# Designing a nanobody against CusF

The target is the cation efflux system protein CusF from Enterobacterales.

Target sequence: MKKALQVAMFSLFTVIGFNAQANEHHHETMSEAQPQVISATGVVKGVDLESKKITIHHDPIAAVNWPEMTMRFTITPQTKMSEIKTGDKVAFNFVQQGNLSLLQDIKVSQ

Starting nanobody, numbered sequentially like the target: QVQLVESGGGLVQAGGSLRLSCAASGSIKNANQVGWYRQAPGKQRELVAAIFANDPPAYADSVKGRFTLSRDNAKNTVYLQMNSLKPEDTAVYYCNVIYGKTYWGQGTQVTVSS

In silico complex, binder last:
Amino acid sequence: MKKALQVAMFSLFTVIGFNAQANEHHHETMSEAQPQVISATGVVKGVDLESKKITIHHDPIAAVNWPEMTMRFTITPQTKMSEIKTGDKVAFNFVQQGNLSLLQDIKVSQ
Amino acid sequence: QVQLVESGGGLVQAGGSLRLSCAASGSIKNANQVGWYRQAPGKQRELVAAIFANDPPAYADSVKGRFTLSRDNAKNTVYLQMNSLKPEDTAVYYCNVIYGKTYWGQGTQVTVSS
């Protein structure tokens, strides 16, 4: 347990790959109720508005140690999104809450 | 509080298979996330495969089609079936569970020789 807690903390901090102090400051905001916003890019593989999901083949996301992979991201009533279709290259921001990657915004990157 | 113990690592020739197991000390049925990360020499730890609740398993592109993530909730165990292993799969593999907090195992070494 002690090792698992310590490894998780180190992994999360060391994985924020920007090493830029600005990202550490945003990550270290004192509002414990505000989740960390994670920026990413990728190509849309599917949009399912009924289930509120966008499937994205995302580029590597250093902040969470996710390599190139395809994942489902969740649309919420607060999500700011343009018209999105399969094949679009997108830039997006999300937060992790519980089991879900909640889209804050998503837009065509061109 | 959850403790995780990995097993099933070892030395295997390229093209071979290994099955990693991760036994959890408590129920993982309602875990937020279960999966595996790996860390190769000189590289950062990276996600290999994960089950996010209510979604199908997700896989890194480099392992998709070769690795299968599964779990047995009755045994509180997570599995990673690794087929068609390549030398670049050589790494320490860490079990990961998120259940309110993030939990890690100690890691199990997988070495794939050519």

All structures and binding outcomes here come from computed models of the complex, not from measurements.

## CDR2 and the surrounding loops

What happens with F52V/Y59N, both in the binder's CDR2?

Result: The design is predicted to bind worse than the starting baseline. Binder F52 rests against target W66 and M71, whereas V52 only grazes target N99 in a shifted pose. N59, like Y59, brushes target M69 and T70. Valine is probably too short to replace the ring on this hydrophobic patch, though the swaps are not tested separately.

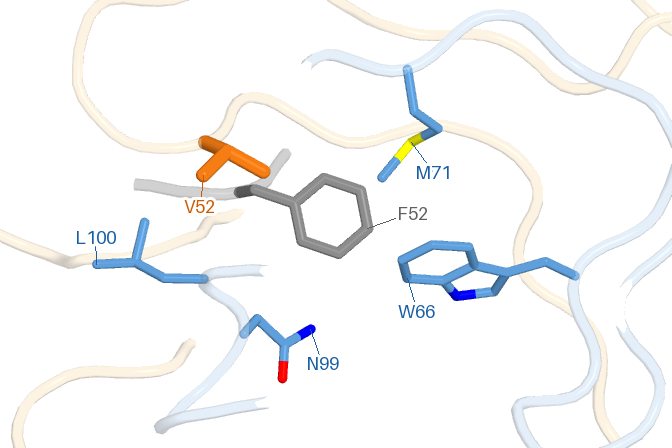
F52V near target W66, M71, N99 and L100, with the old side chain gray, the new one orange and target residues blue. Only one of the repeated predictions is pictured each time, with dashes for its possible hydrogen bonds; the text counts only contacts that most of the models share.

How does the binder respond to D55Y/T102M, in CDR2 and CDR3?

Result: Predicted binding is much weaker. Binder D55 lies against target R72 and forms a salt bridge with it, while binder T102 has no stable contact. The variant cannot be placed reliably on the target. Tyrosine lacks the negative charge, which is a plausible cause.

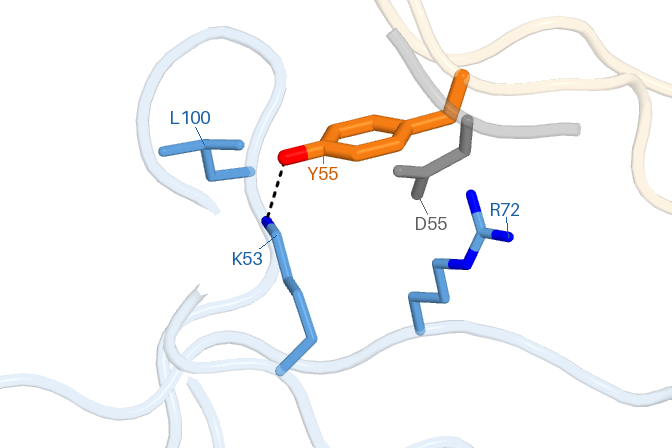
D55Y beside target K53, R72 and L100.

What about N32Q in CDR1, together with D55F?

Result: The pair is predicted to destabilize the complex greatly, and no dependable pose emerges. Binder N32 sits against target loop residues G98 and N99, where a longer amide may fit poorly. F55 also cannot form the salt bridge to target R72, so either swap could be responsible.

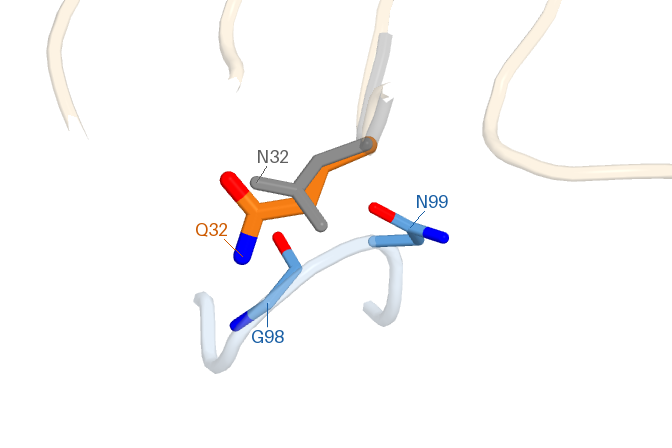
N32Q laid onto the baseline pose, near target G98 and N99.

Where do the adjacent CDR2 swaps D55H/P56G lead?

Result: They bring a large predicted loss, with the binder's position uncertain. Histidine cannot supply the negative charge that faces target R72. Binder P56 only skims that arginine, but replacing rigid proline with flexible glycine may loosen the loop.

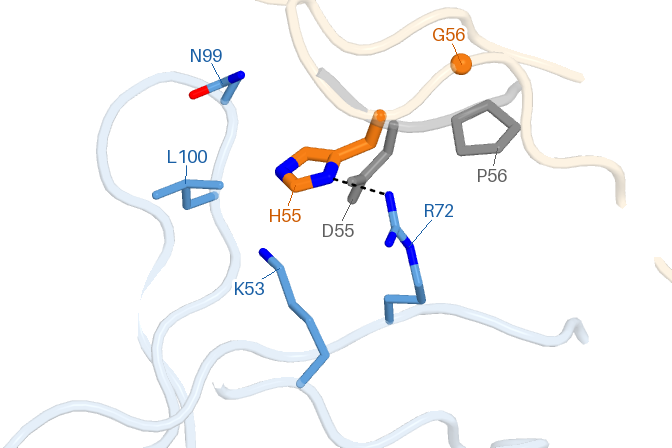
D55H/P56G with target K53, R72, N99 and L100.

What follows from the larger CDR2 side chains of A53L/Y59W?

Result: This design is predicted to bind far worse and has no reliable pose. In the baseline, binder A53 nestles against target N99, and binder Y59 lightly touches target M69 and T70. Extra bulk could crowd either spot.

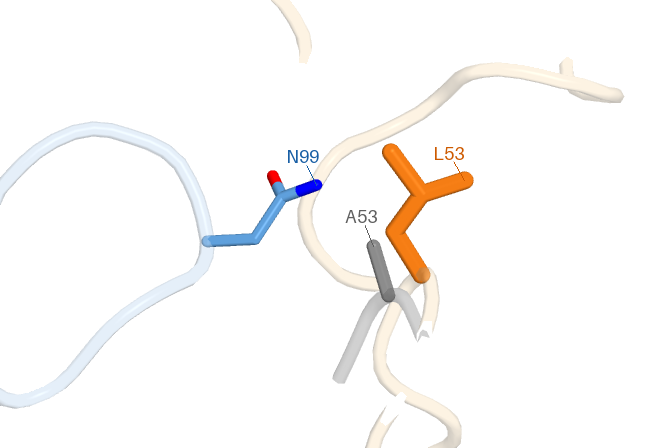
A53L laid onto the baseline pose, beside target N99.

How does N54H/Y59S, also in CDR2, compare?

Result: Predicted binding is weaker. Binder N54 has no lasting contact, and H54 just reaches target N99. S59 keeps the faint touch on target M69 but loses that on T70. These small differences do not clearly explain the outcome.

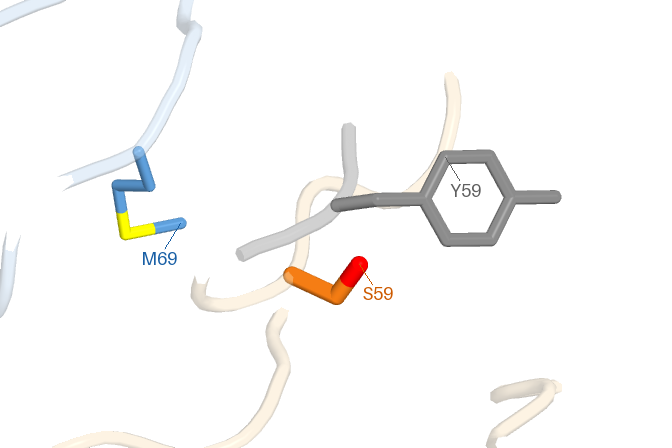
Y59S near target M69.

What does P56V/Y103R do, across CDR2 and CDR3?

Result: It is predicted to destabilize the complex, leaving the pose uncertain. Binder P56 only skims target R72, and binder Y103 makes no consistent contact. Any effect may be indirect, such as proline no longer shaping the backbone beside binder D55.

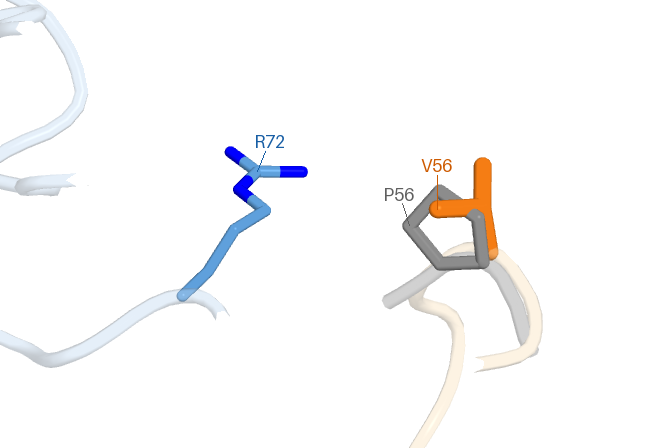
P56V next to target R72.

## CDR1 and its neighbours

How does the design fare with N32P in CDR1 and A58N in CDR2?

Result: It is predicted to bind worse, without a trustworthy pose. The swaps replace binder N32, which meets target G98 and N99, and binder A58, which grazes target M69, T70 and M71. Neither glutamine nor proline may reproduce the fit of N32, though both come with a second swap.

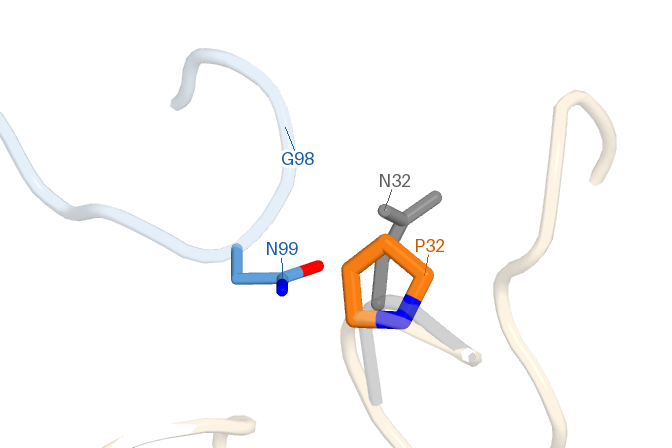
N32P laid onto the baseline pose, near target G98 and N99.

What comes of the CDR1 swaps N30S/Q33P?

Result: The pair is predicted to stabilize the complex and becomes the baseline. Neither binder N30 nor Q33 has a stable target contact. S30 still has none, but P33 settles against target N99. The pose moves, and binder A60 loses its contact with target P67. Proline may offer a compact surface while stiffening the loop, although S30 could also contribute.

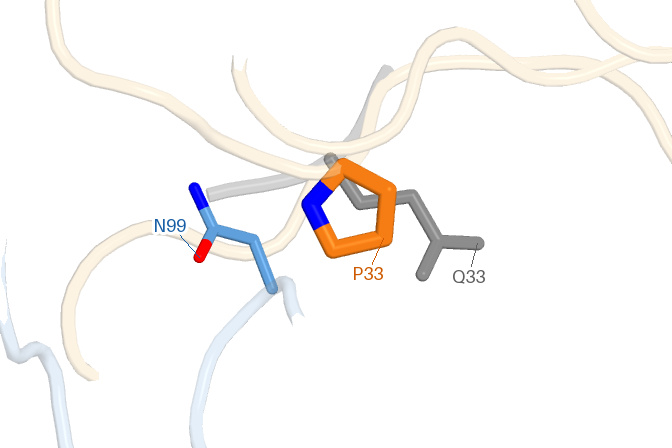
Q33P beside target N99, with the old binder laid onto the new pose.

With S30 and P33 in place, what is the effect of D55P/T102P?

Result: Predicted binding is far weaker, and the binder cannot be positioned reliably. In this baseline, binder D55 forms salt bridges with both target K53 and R72, which proline cannot do. Binder T102 has no regular contact, but proline there could disturb the CDR3 backbone.

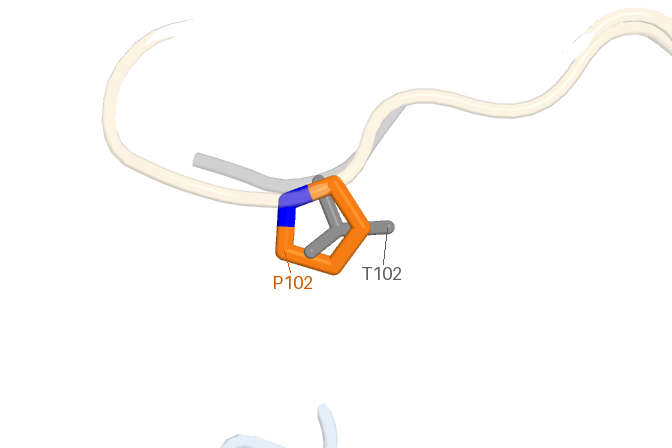
T102P laid onto the baseline pose, with no target residue close enough to be drawn.

What changes with P33F in CDR1 and G100S in CDR3?

Result: The design shows a predicted loss. The pose shifts, and binder F33 fails to keep the contact that P33 makes with target N99. Binder position 100 has no persistent contact as glycine or serine. Since Q33 also misses target N99, proline's shape may matter more than size or hydrophobicity.

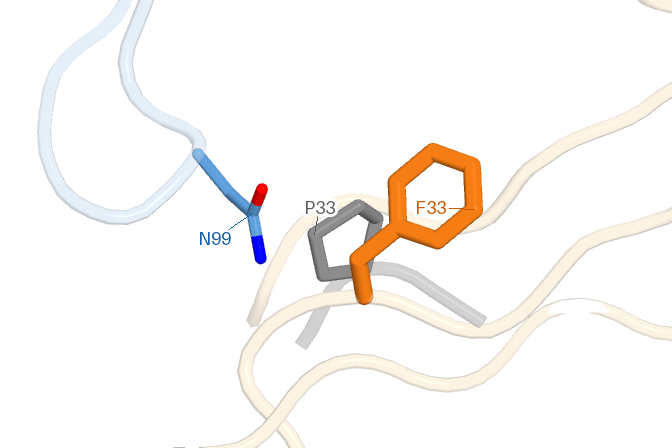
P33F near target N99, with the old binder laid onto the new pose.

## CDR2 and CDR3

What is the outcome of D55R in CDR2 with G100W in CDR3?

Result: The swaps are predicted to destabilize the complex severely, and no reliable arrangement is found. Binder R55 would put a positive charge beside target K53 and R72, likely turning attraction into repulsion. W100 adds bulk at a binder position with no stable contact.

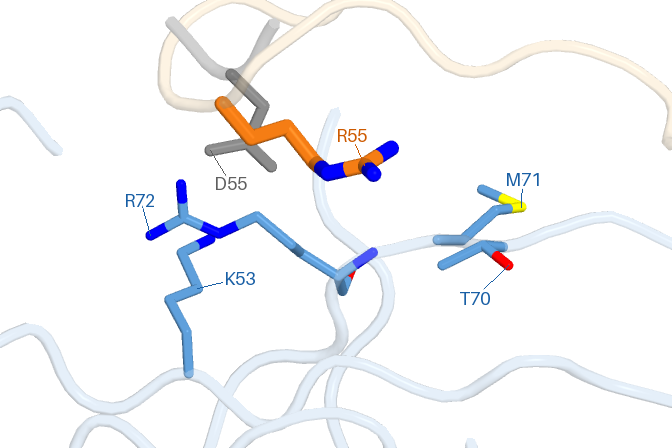
D55R laid onto the baseline pose, near target K53, T70, M71 and R72.

How does D55Y behave when joined by K101N in CDR3?

Result: The design is predicted to bind much worse, with an unresolved pose. Binder K101 has no consistent contact, while tyrosine cannot keep the salt bridges of D55 to target K53 and R72. The same outcome with two different partner swaps points toward position 55.

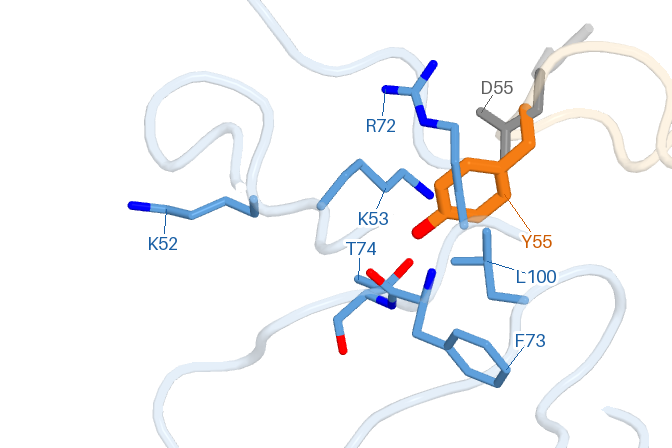
D55Y laid onto the baseline pose, with nearby target residues including K53, R72 and L100.

What if the binder takes N54K/P56V, on either side of D55?

Result: There is a large predicted loss and no dependable pose. Binder N54 has no stable contact, and P56 only brushes target R72. Lysine brings positive charge toward an already positive patch, and losing proline may change how the loop presents D55.

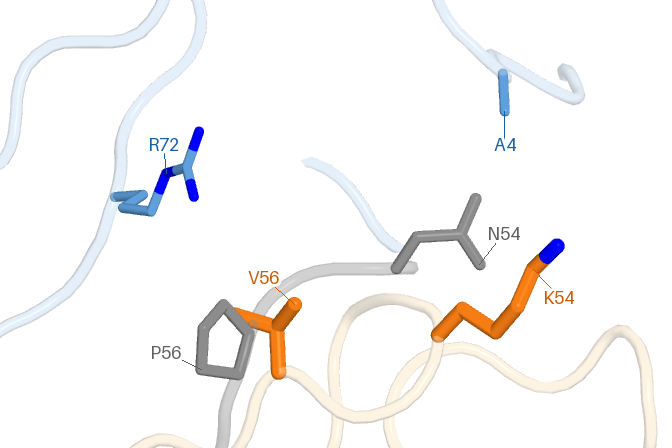
N54K/P56V laid onto the baseline pose, with target A4 and R72.

What do the smaller side chains of Y59G/I98V do in CDR2 and CDR3?

Result: Predicted binding is much weaker, and the placement is uncertain. Binder Y59 just touches target M69 and T70, and binder I98 makes no lasting contact, so contacts alone do not explain this. Designs with N, W, S or G at position 59 all lose ground, hinting that tyrosine supports the binder's local structure.

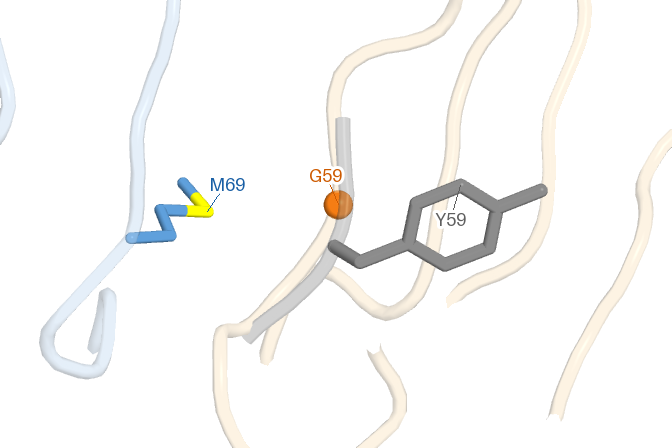
Y59G near target M69.

How do the CDR3 swaps I98L/Y99F turn out?

Result: The design is predicted to bind better and becomes the baseline. Binder I98 has no stable contact, but L98 rests on target G98 as the pose shifts. Binder position 99 makes no steady contact with either ring. Leucine branches farther from the backbone than isoleucine or valine, which may help it fit against the glycine, though F99 could share the credit.

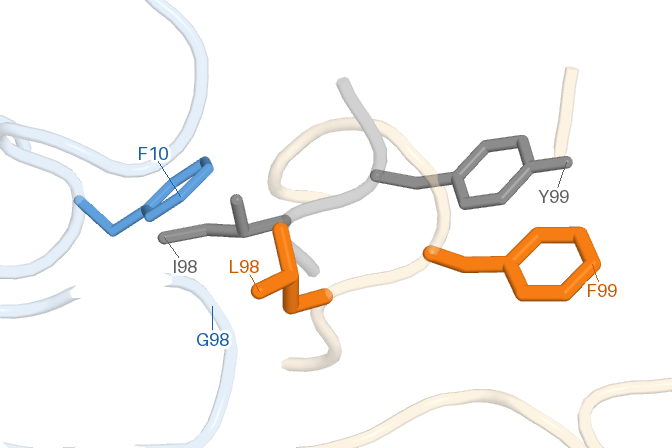
I98L/Y99F with target F10 and G98.

## The whole interface

The best design carries N30S/Q33P/I98L/Y99F. It is predicted to bind far better than the start, with moderate confidence in the modelled interface.

Final sequence: QVQLVESGGGLVQAGGSLRLSCAASGSIKSANPVGWYRQAPGKQRELVAAIFANDPPAYADSVKGRFTLSRDNAKNTVYLQMNSLKPEDTAVYYCNVLFGKTYWGQGTQVTVSS

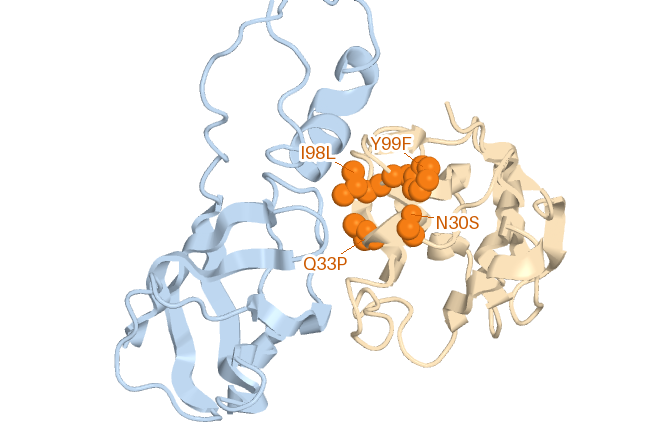
The final complex, with the target pale blue, the binder pale orange and side chains that differ from the start as orange spheres.

Every design changes two residues, so preferences at single positions are inferences. The predictions favor a negative charge at binder position 55, where aspartate pairs with target R72 and, in one baseline, K53. They also favor hydrophobic cover for target W66, M69 and M71, supplied by binder L47 and the aromatic F52.

At the target's G98–N99 loop, close fit seems to matter most. Binder N32, rigid P33 and small A53 meet target N99, while binder L98 lies against target G98.

The framework adds contacts that no swap tests. Binder R45 and L47 form hydrogen bonds involving the backbone with target N65. Binder D61 hydrogen-bonds to target H57 and to the backbone of target E68, despite the like charge on that glutamate.

The predictions favor keeping binder P56 and Y59 even though they make little contact. They argue against neutral or positive replacements for D55, shrinking F52, enlarging A53, or giving up N32 or P33.